# Nanobody recognition of an arthropod RCC1-like G exchanging factor-like protein

The target is an arthropod RCC1-like G exchanging factor-like protein: MSVVVCGQDHTLFLTASGKVYSCGWSADGQTGLGHYNNQFEPSLVKGDIEGEKIVQLSCAADCVLAVSDKGDVFGWGNSEYSQLNSATDLQQINIPKKLNLGLGKITQVAAGGTMCVVVNEKGSVYVWGYGILGQGPNVSSSKIPVLLPEPLFGLNEFNPDAKVVQLACGLSHFAAVTNKFHLYMWGRNRDDCLGLGKNHGDQFFPFKIAVPAEVLKVSCGVDHTAVLCRAFA

The starting nanobody, numbered sequentially along its chain: QVQLVESGGGLVQAGGSLRLSCGASGTDLSNQYAGWYRQASGKQRELVASIYHEDSIEYADSVKGRFTISRDNAKNTVYLQMNSLKPEDTAVYYCKANIVIDYIKYTYWGQGTQVTVSS

Folding the sequences together gives this model.
């Protein structure tokens, strides 16, 4: 097993060969095993990911997104906020389905409690679902992927090749790391999980976070954020 | 404290009707996801019907045309009207609600109510 990903009440295991195993609570089908019962032992997840090499998984609650080495996106579990509507009209699915997003090759995915975020090979970030989408305080839902403008992630005349290369999320907050090693965050700022300092509210647009080092990787818990930085040398 | 309590189950003859109720306390179900699931003895739990904000309603194929989900926001209650009941509908019926507060989702289940359809 190469990576462990934990939802709210279930666990996913990504192997080096790109296979996915799961166990745990599956009331919304989030184990992806073709049923809705508790799964006590890790079991191979099949469906549309059978024969695929999965390179990244994301789940903070009960909606799972996966991306293959070919840049194809798959989803299963909860879809009551239209997270999986590109593959199903159902409010949940218990087996992986390919999401035909029409956004080119996807390189990273993030699945929060009620929203989804993807980034394609060009570094374009798309959001959908329900919550703080990054589109301002007056937009709280979208049934279809919506582009967050690239300048919000540092694309400008001084950084003309800047692009998002990594996504992570908690239940209601999201993080992006660029090829320039900058960290951007948006969403609910519970217990200062956005790294903005005291007395800041929720962030309705992606905001660059002042980290005094180059950010290589980001990981999020429910209301915490951790970063791996390059050492000074 | 959030609690979901199912009621209205019981024994009924094939072809009969029952209405299940799921009452919520400690939270407001208005515009929130609620669903009815069932689990027959020795089988997997399955979605029967669900309702969420935006008038989205879903039914399992096996109950379409016979079951109706609805909600009464004033009573903070979700209903499942079950008509033309068949022995295959025998199961424990569970209410589920997903409650989003301040962009955080919380999931709750009731304890279940038994429905038995005699042939």
């Amino acid at each position: 097993m190469s990576v462990v990903v934990c939802g709210q009440d279930h666990t996913l295991f990504l192997t080096a060969s790109g296979k996915v195993y799961s166990c745990g609570w599956s009331a919304d089908g989030q184990t992806g095993l073709g049923h809705y019962n508790n799964q006590f032992e890790p079991s191979l997840v099949k469906g549309d990911i059978e024969g695929e090499k999965i390179v990244q998984l994301s789940c903070a609650a009960d909606c799972v997104l996966a991306v293959s080495d070919k840049g194809d996106v798959f989803g299963w579990g909860n879809s009551e906020y239209s997270q999986l509507n590109s593959a199903t009209d159902l409010q949940q699915i218990n087996i992986p389905k390919k999401l035909n997003l029409g956004l080119g090759k996807i390189t990273q995915v993030a699945a929060g409690g009620t929203m989804c975020v993807v980034v394609n090979e060009k570094g374009s970030v798309y959001v959908w679902g329900y919550g703080i989408l990054g589109q301002g305080p007056n937009v709280s839902s979208s049934k279809i992927p919506v582009l967050l403008p690239e300048p919000l992630f540092g694309l400008n005349e001084f950084n003309p090749d800047a692009k998002v290369v990594q996504l992570a999320c908690g239940l209601s907050h999201f993080a992006a790391v660029t090829n320039k090693f900058h960290l951007y965050m948006w969403g609910r700022n519970r217990d200062d999980c956005l790294g903005l300092g005291k007395n800041h509210g929720d962030q309705f647009f992606p905001f660059k976070i002042a980290v005094p080092a180059e950010v290589l990787k980001v990981s999020c818990g429910v209301d915490h954020t951790a970063v791996l930085c390059r050492a000074f040398a | 404290q959030v609690q979901l309590v199912e009621s209205g189950g019981g024994l009924v003859q094939a072809g009969g009707s029952l209405r299940l109720s799921c009452g919520a306390s400690g939270t407001d179900l208005s515009n929130q996801y609620a669903g009815w699931y069932r689990q027959a003895s020795g089988k997997q739990r399955e979605l029967v019907a669900s309702i969420y904000h935006e008038d989205s309603i879903e039914y399992a194929d096996s109950v379409k045309g016979r079951f109706t989900i609805s909600r009464d926001n004033a009573k903070n209650t979700v209903y499942l009207q079950m008509n033309s009941l068949k022995p295959e509908d025998t199961a424990v019926y569970y209410c589920k609600a997903n409650i989003v507060i301040d962009y955080i989702k919380y999931t709750y289940w009731g304890q279940g109510t038994q429905v038995t359809v005699s042939s």

All structures and outcomes here are computed predictions, and real binding may differ.

## CDR3 and CDR2 contacts

Round 1 substitutes I to T at position 104 in the binder's CDR3, where isoleucine lies against target L171 and R190. Predicted binding stays about level, and the starting design is kept. Threonine only grazes target L171 and S172, and binder Y103 loses contact with target R188, suggesting that this packing contributes little.

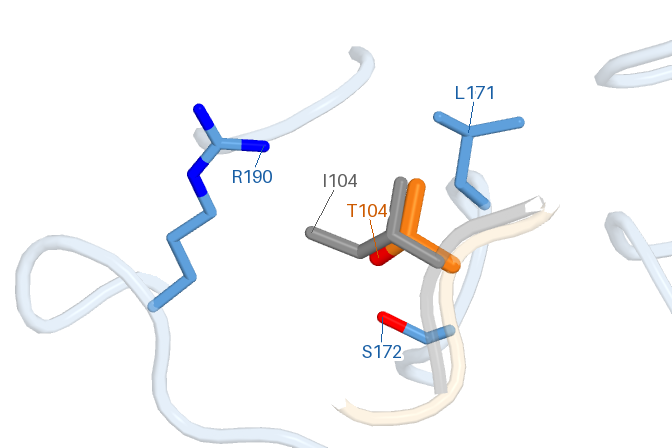
I to T at position 104, with the old side chain gray, the new one orange and target L171, S172 and R190 blue. The close-ups each come from a single predicted structure, whose polar contacts are dashed; some don't hold up in repeat predictions, and the text doesn't count them.

Round 2 pairs E to Q at position 58 in CDR2 with K to N at position 105 in CDR3. The glutamate rests on target L90 and Q91, while the lysine forms a salt bridge with target D62 and touches Y81. When both are introduced, the modelled complex is weaker, so neither is kept. No reliable pose emerges to show new contacts. Losing the salt bridge is a plausible cause, although this round cannot separate the substitutions.

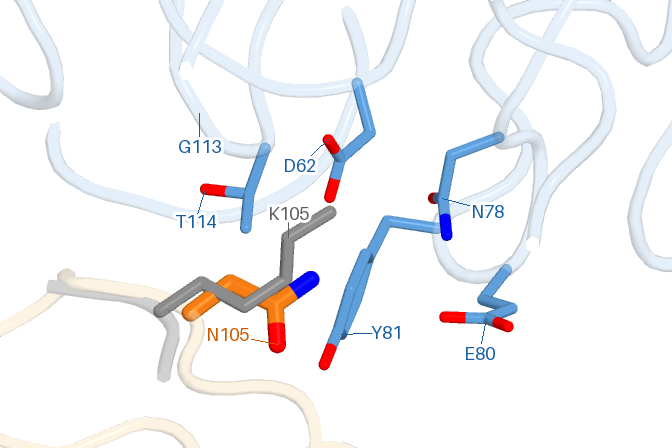
K to N at position 105, near target D62, Y81, G113 and T114.

## Around target E80, Y81 and Q91

Round 3 makes Y to D at position 52 in CDR2, where tyrosine leans on target Q91. The substitution is predicted to improve binding and is carried forward. Aspartate still touches Q91, while binder Y103 loses contact with target R188. A smaller, more polar side chain may fit more easily, but the contacts do not explain the gain.

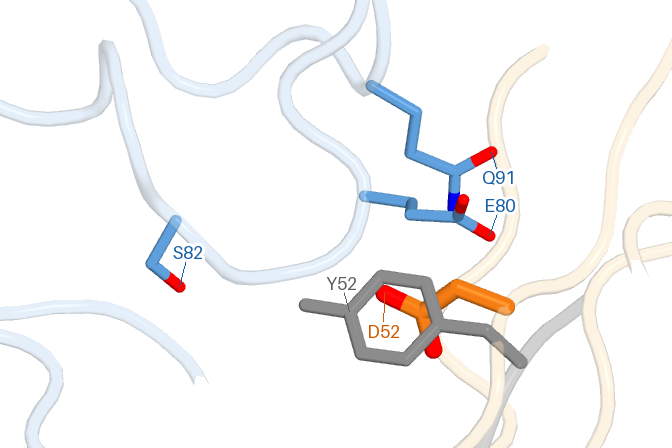
Y to D at position 52, near target E80, S82 and Q91.

Round 4 tries H to I at position 53, a CDR2 residue lying against target Y81. This binder is expected to stick less well than the best design so far, so histidine stays. Isoleucine keeps the Y81 contact and binder K96 and K105 gain interactions, but binder S50, D52 and S56 all lose contacts with target Q91. The cost may come from unsettling CDR2 around that glutamine.

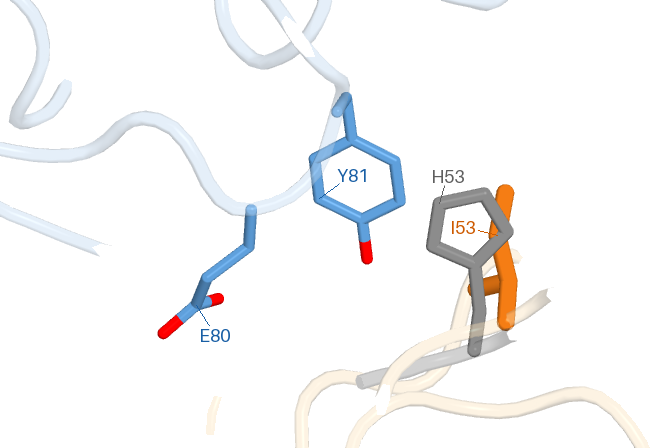
H to I at position 53, beside target E80 and Y81.

Round 5 introduces I to Y at position 57 in CDR2, where isoleucine has no lasting target contact. By prediction, this binder should bind about as avidly as the best design so far, and it is not adopted. Tyrosine merely brushes target Q91, and binder Y37 gains a hydrogen bond to the backbone of target A27. Position 57 seems too peripheral for a larger ring to matter.

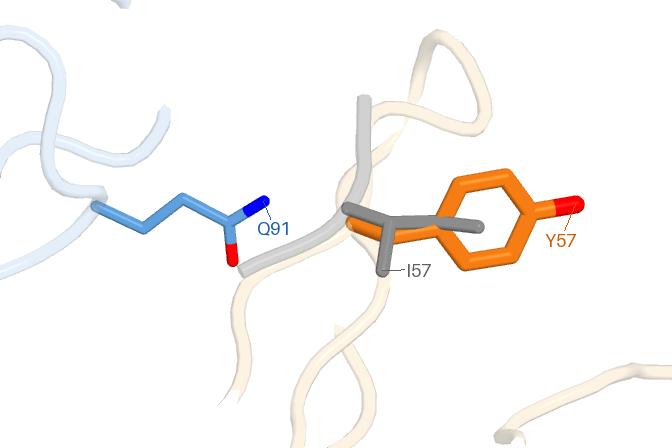
I to Y at position 57, with target Q91.

Round 6 substitutes Y to N at position 33 in CDR1, where the ring rests on target Q91. Afterward, the modelled binder holds on more tightly than the best design so far, and N33 joins D52 in the design. Asparagine sits against target E80 and hydrogen-bonds to both E80 and Y81. Its short amide, able to donate and accept hydrogen bonds, probably suits this polar patch better than a bulky ring.

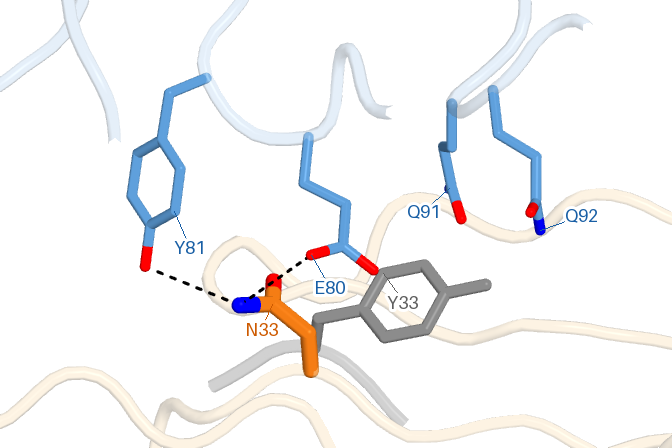
Y to N at position 33, among target E80, Y81, Q91 and Q92.

## The CDR3 tip and the base of CDR2

Round 7 makes Y to L at position 103, where the CDR3 tyrosine covers target Y130, G131 and I132. Computed binding stays roughly level, so tyrosine remains. Leucine covers the same residues and reaches target S172, while new contacts elsewhere include a backbone hydrogen bond from binder D102 to target R190. This patch apparently accepts an aliphatic side chain as readily as an aromatic one.

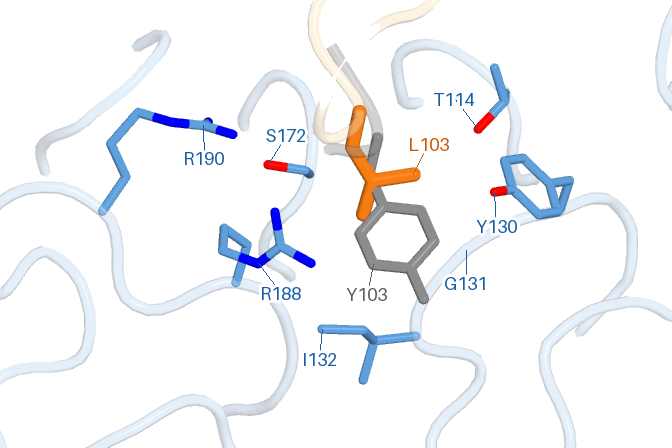
Y to L at position 103, near target Y130, G131, I132 and S172.

Round 8 tries S to E at position 50 in CDR2, where serine hydrogen-bonds to target Q91. When glutamate is introduced, the predicted complex is far weaker, and the substitution is dropped. Glutamate touches target L90 and Q91 and bonds to Q92 and the Q91 backbone. However, binder S56 and E58 lose hydrogen bonds to Q91, and binder D102 loses one to target R188. Added negative charge near target E80, together with this rearrangement, may outweigh the new contacts.

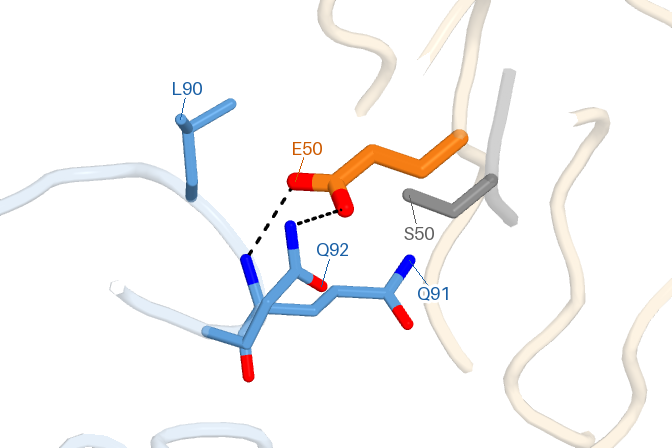
S to E at position 50, beside target L90, Q91 and Q92.

Round 9 combines S to Y at position 50, E to Q at position 58, Y to L at position 103 and I to Q at position 104. Beforehand, the serine and glutamate bond to target Q91, the tyrosine covers target Y130 through I132, and the isoleucine meets target L171 and R190. The resulting binder is predicted to stick better than the best design so far, and all four are carried forward.

Binder Y50 lies against target E80 and Q91 and hydrogen-bonds to E80. Binder L103 adds contacts with target S172 and R188, while Q58 and Q104 keep their predecessors' partners. Binder D52 also gains a hydrogen bond to target Q91, and binder D102 gains a salt bridge and a backbone hydrogen bond with target R190. The benefit may be spread across both loops, and no single substitution can be credited.

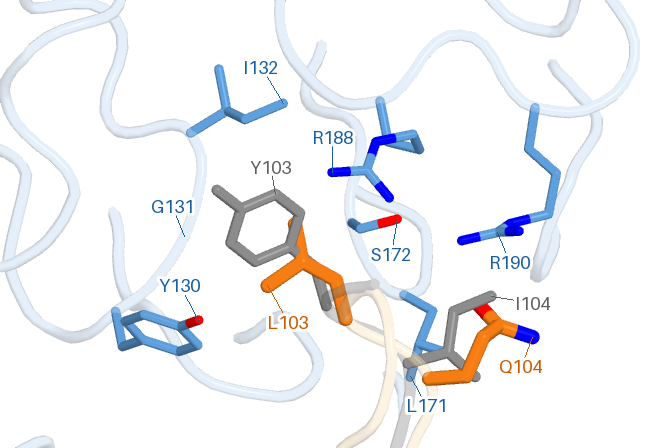
Y to L at position 103 and I to Q at position 104, near target Y130, I132, L171, R188 and R190.

Round 10 combines Y to F at position 50, D to A at position 102, L to K at position 103 and Q to N at position 104. On the target, the tyrosine bonds to E80, the aspartate pairs with R188 and R190, the leucine covers the patch around I132, and the glutamine meets L171 and R190. This binder is expected to bind far less avidly than the best design so far and is set aside.

The pose shifts. Binder F50 lacks the hydrogen bond to target E80, A102 forms no salt bridges, K103 leaves target Y130 and G131, and N104 trades target R190 for S172. Removing an acid and adding a base beside the target's arginines is a likely cause, though no substitution is isolated.

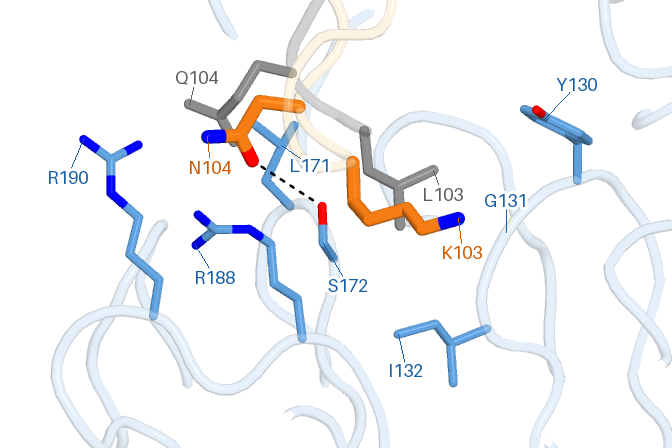
L to K at position 103 and Q to N at position 104, near target I132, L171, S172, R188 and R190.

## Target D28, E80 and the Q91 loop

Round 11 makes N to D at position 98 in CDR3, where asparagine hydrogen-bonds to target D28 and E80. The substitution is predicted to impair binding severely, so asparagine stays. Aspartate still touches E80 but places a negative charge close to both acids. Since the shape hardly changes, the loss probably reflects replacing a hydrogen-bond donor with a repelling carboxylate.

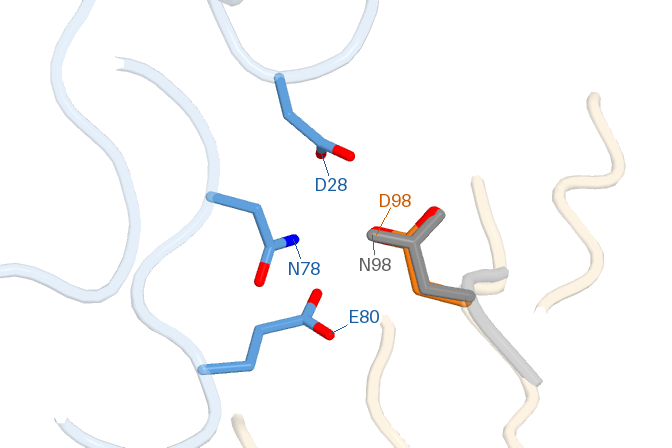
N to D at position 98, with target D28, N78 and E80.

Round 12 tries Y to S at position 50, removing the side chain that bonds to target E80 and rests on Q91. Afterward, the modelled binder holds on about as tightly as the best design so far, which keeps Y50. Serine only skims target Q91 and Q92. Binder D52 loses its bond to Q91, but binder N33 gains one to target Y81 and binder Q58 settles against Q91. These neighbours may compensate, making the tyrosine dispensable here.

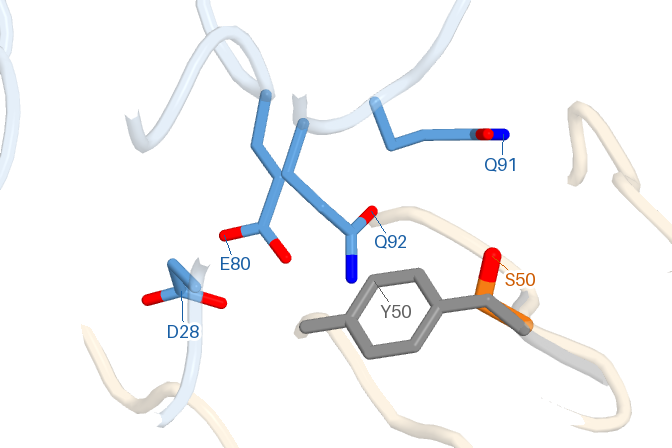
Y to S at position 50, near target E80, Q91 and Q92.

Round 13 combines N to Y at position 33, Y to S at position 50, Q to E at position 58 and Q to I at position 104. The outgoing asparagine and tyrosine bond to target E80, binder Q58 bonds to the target Q91 backbone, and binder Q104 meets target L171 and R190. Given these substitutions, predicted binding drops, and none is kept.

Binder Y33 now bonds to target Q92 and binder S50 to target Q91. Binder E58 touches target L90 and Q91 without the backbone bond, I104 meets only target R190, and D102 loses its backbone bond to target R188. Since serine alone is tolerated at position 50, the other substitutions probably contribute, perhaps by leaving neither position 33 nor 50 bonded to target E80.

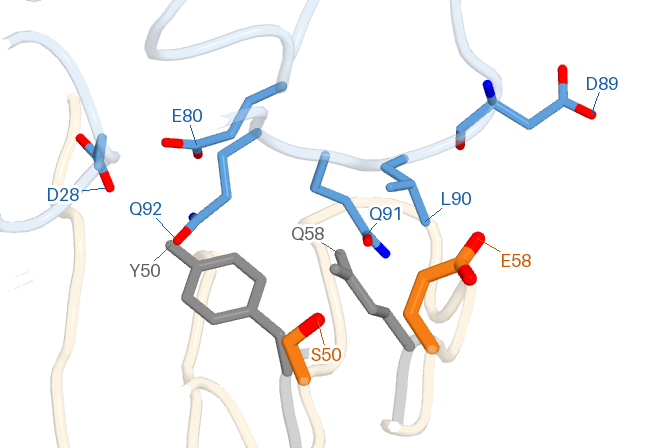
Q to E at position 58 and Y to S at position 50, near target E80, L90, Q91 and Q92.

Round 14 pairs S to K at position 56 in CDR2 with I to E at position 101 in CDR3. The serine just grazes target Q91, and the isoleucine makes no persistent contact. When the pair is introduced, the computed complex is tighter, and both are kept. Lysine hydrogen-bonds to the backbone of target D89, and its own backbone bonds to Q91, while binder E101 finds no steady partner. The contacts point toward the lysine, but an indirect effect of the glutamate cannot be excluded.

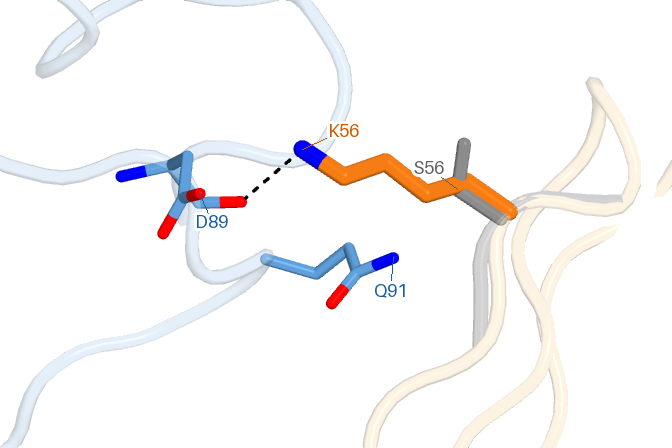
S to K at position 56, beside target D89 and Q91.

## The whole interface

The best design overall comes from round 14. It carries N33, Y50, D52, K56, Q58, E101, L103 and Q104, has a confidently modelled interface, and is predicted to bind far better than the start.

Its sequence is: QVQLVESGGGLVQAGGSLRLSCGASGTDLSNQNAGWYRQASGKQRELVAYIDHEDKIQYADSVKGRFTISRDNAKNTVYLQMNSLKPEDTAVYYCKANIVEDLQKYTYWGQGTQVTVSS

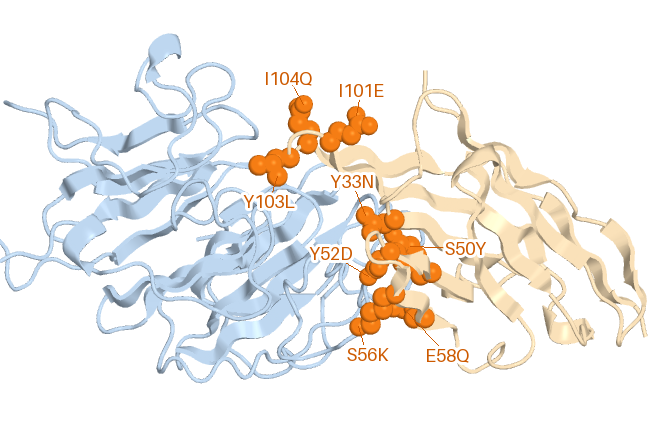
The final complex, with the target pale blue, the binder pale orange and side chains that differ from the start as orange spheres.

The predictions favor a binder that matches the target's charged patches. Target D28 and E80 suit neutral hydrogen-bond donors, especially binder N33 and N98. Evidence from combined substitutions also supports an acid at position 102 facing target R188 and R190, and a lysine at 105 facing target D62.

Around target Q91, the favored CDR2 has aspartate at 52, histidine at 53 and, less certainly, lysine at 56 and glutamine at 58. Position 50 accepts tyrosine or serine, 103 accepts leucine or tyrosine, and 57 and 104 show some latitude. The predictions argue most strongly against acids at positions 50 and 98, and against a CDR3 tip made more positive beside the target's arginines.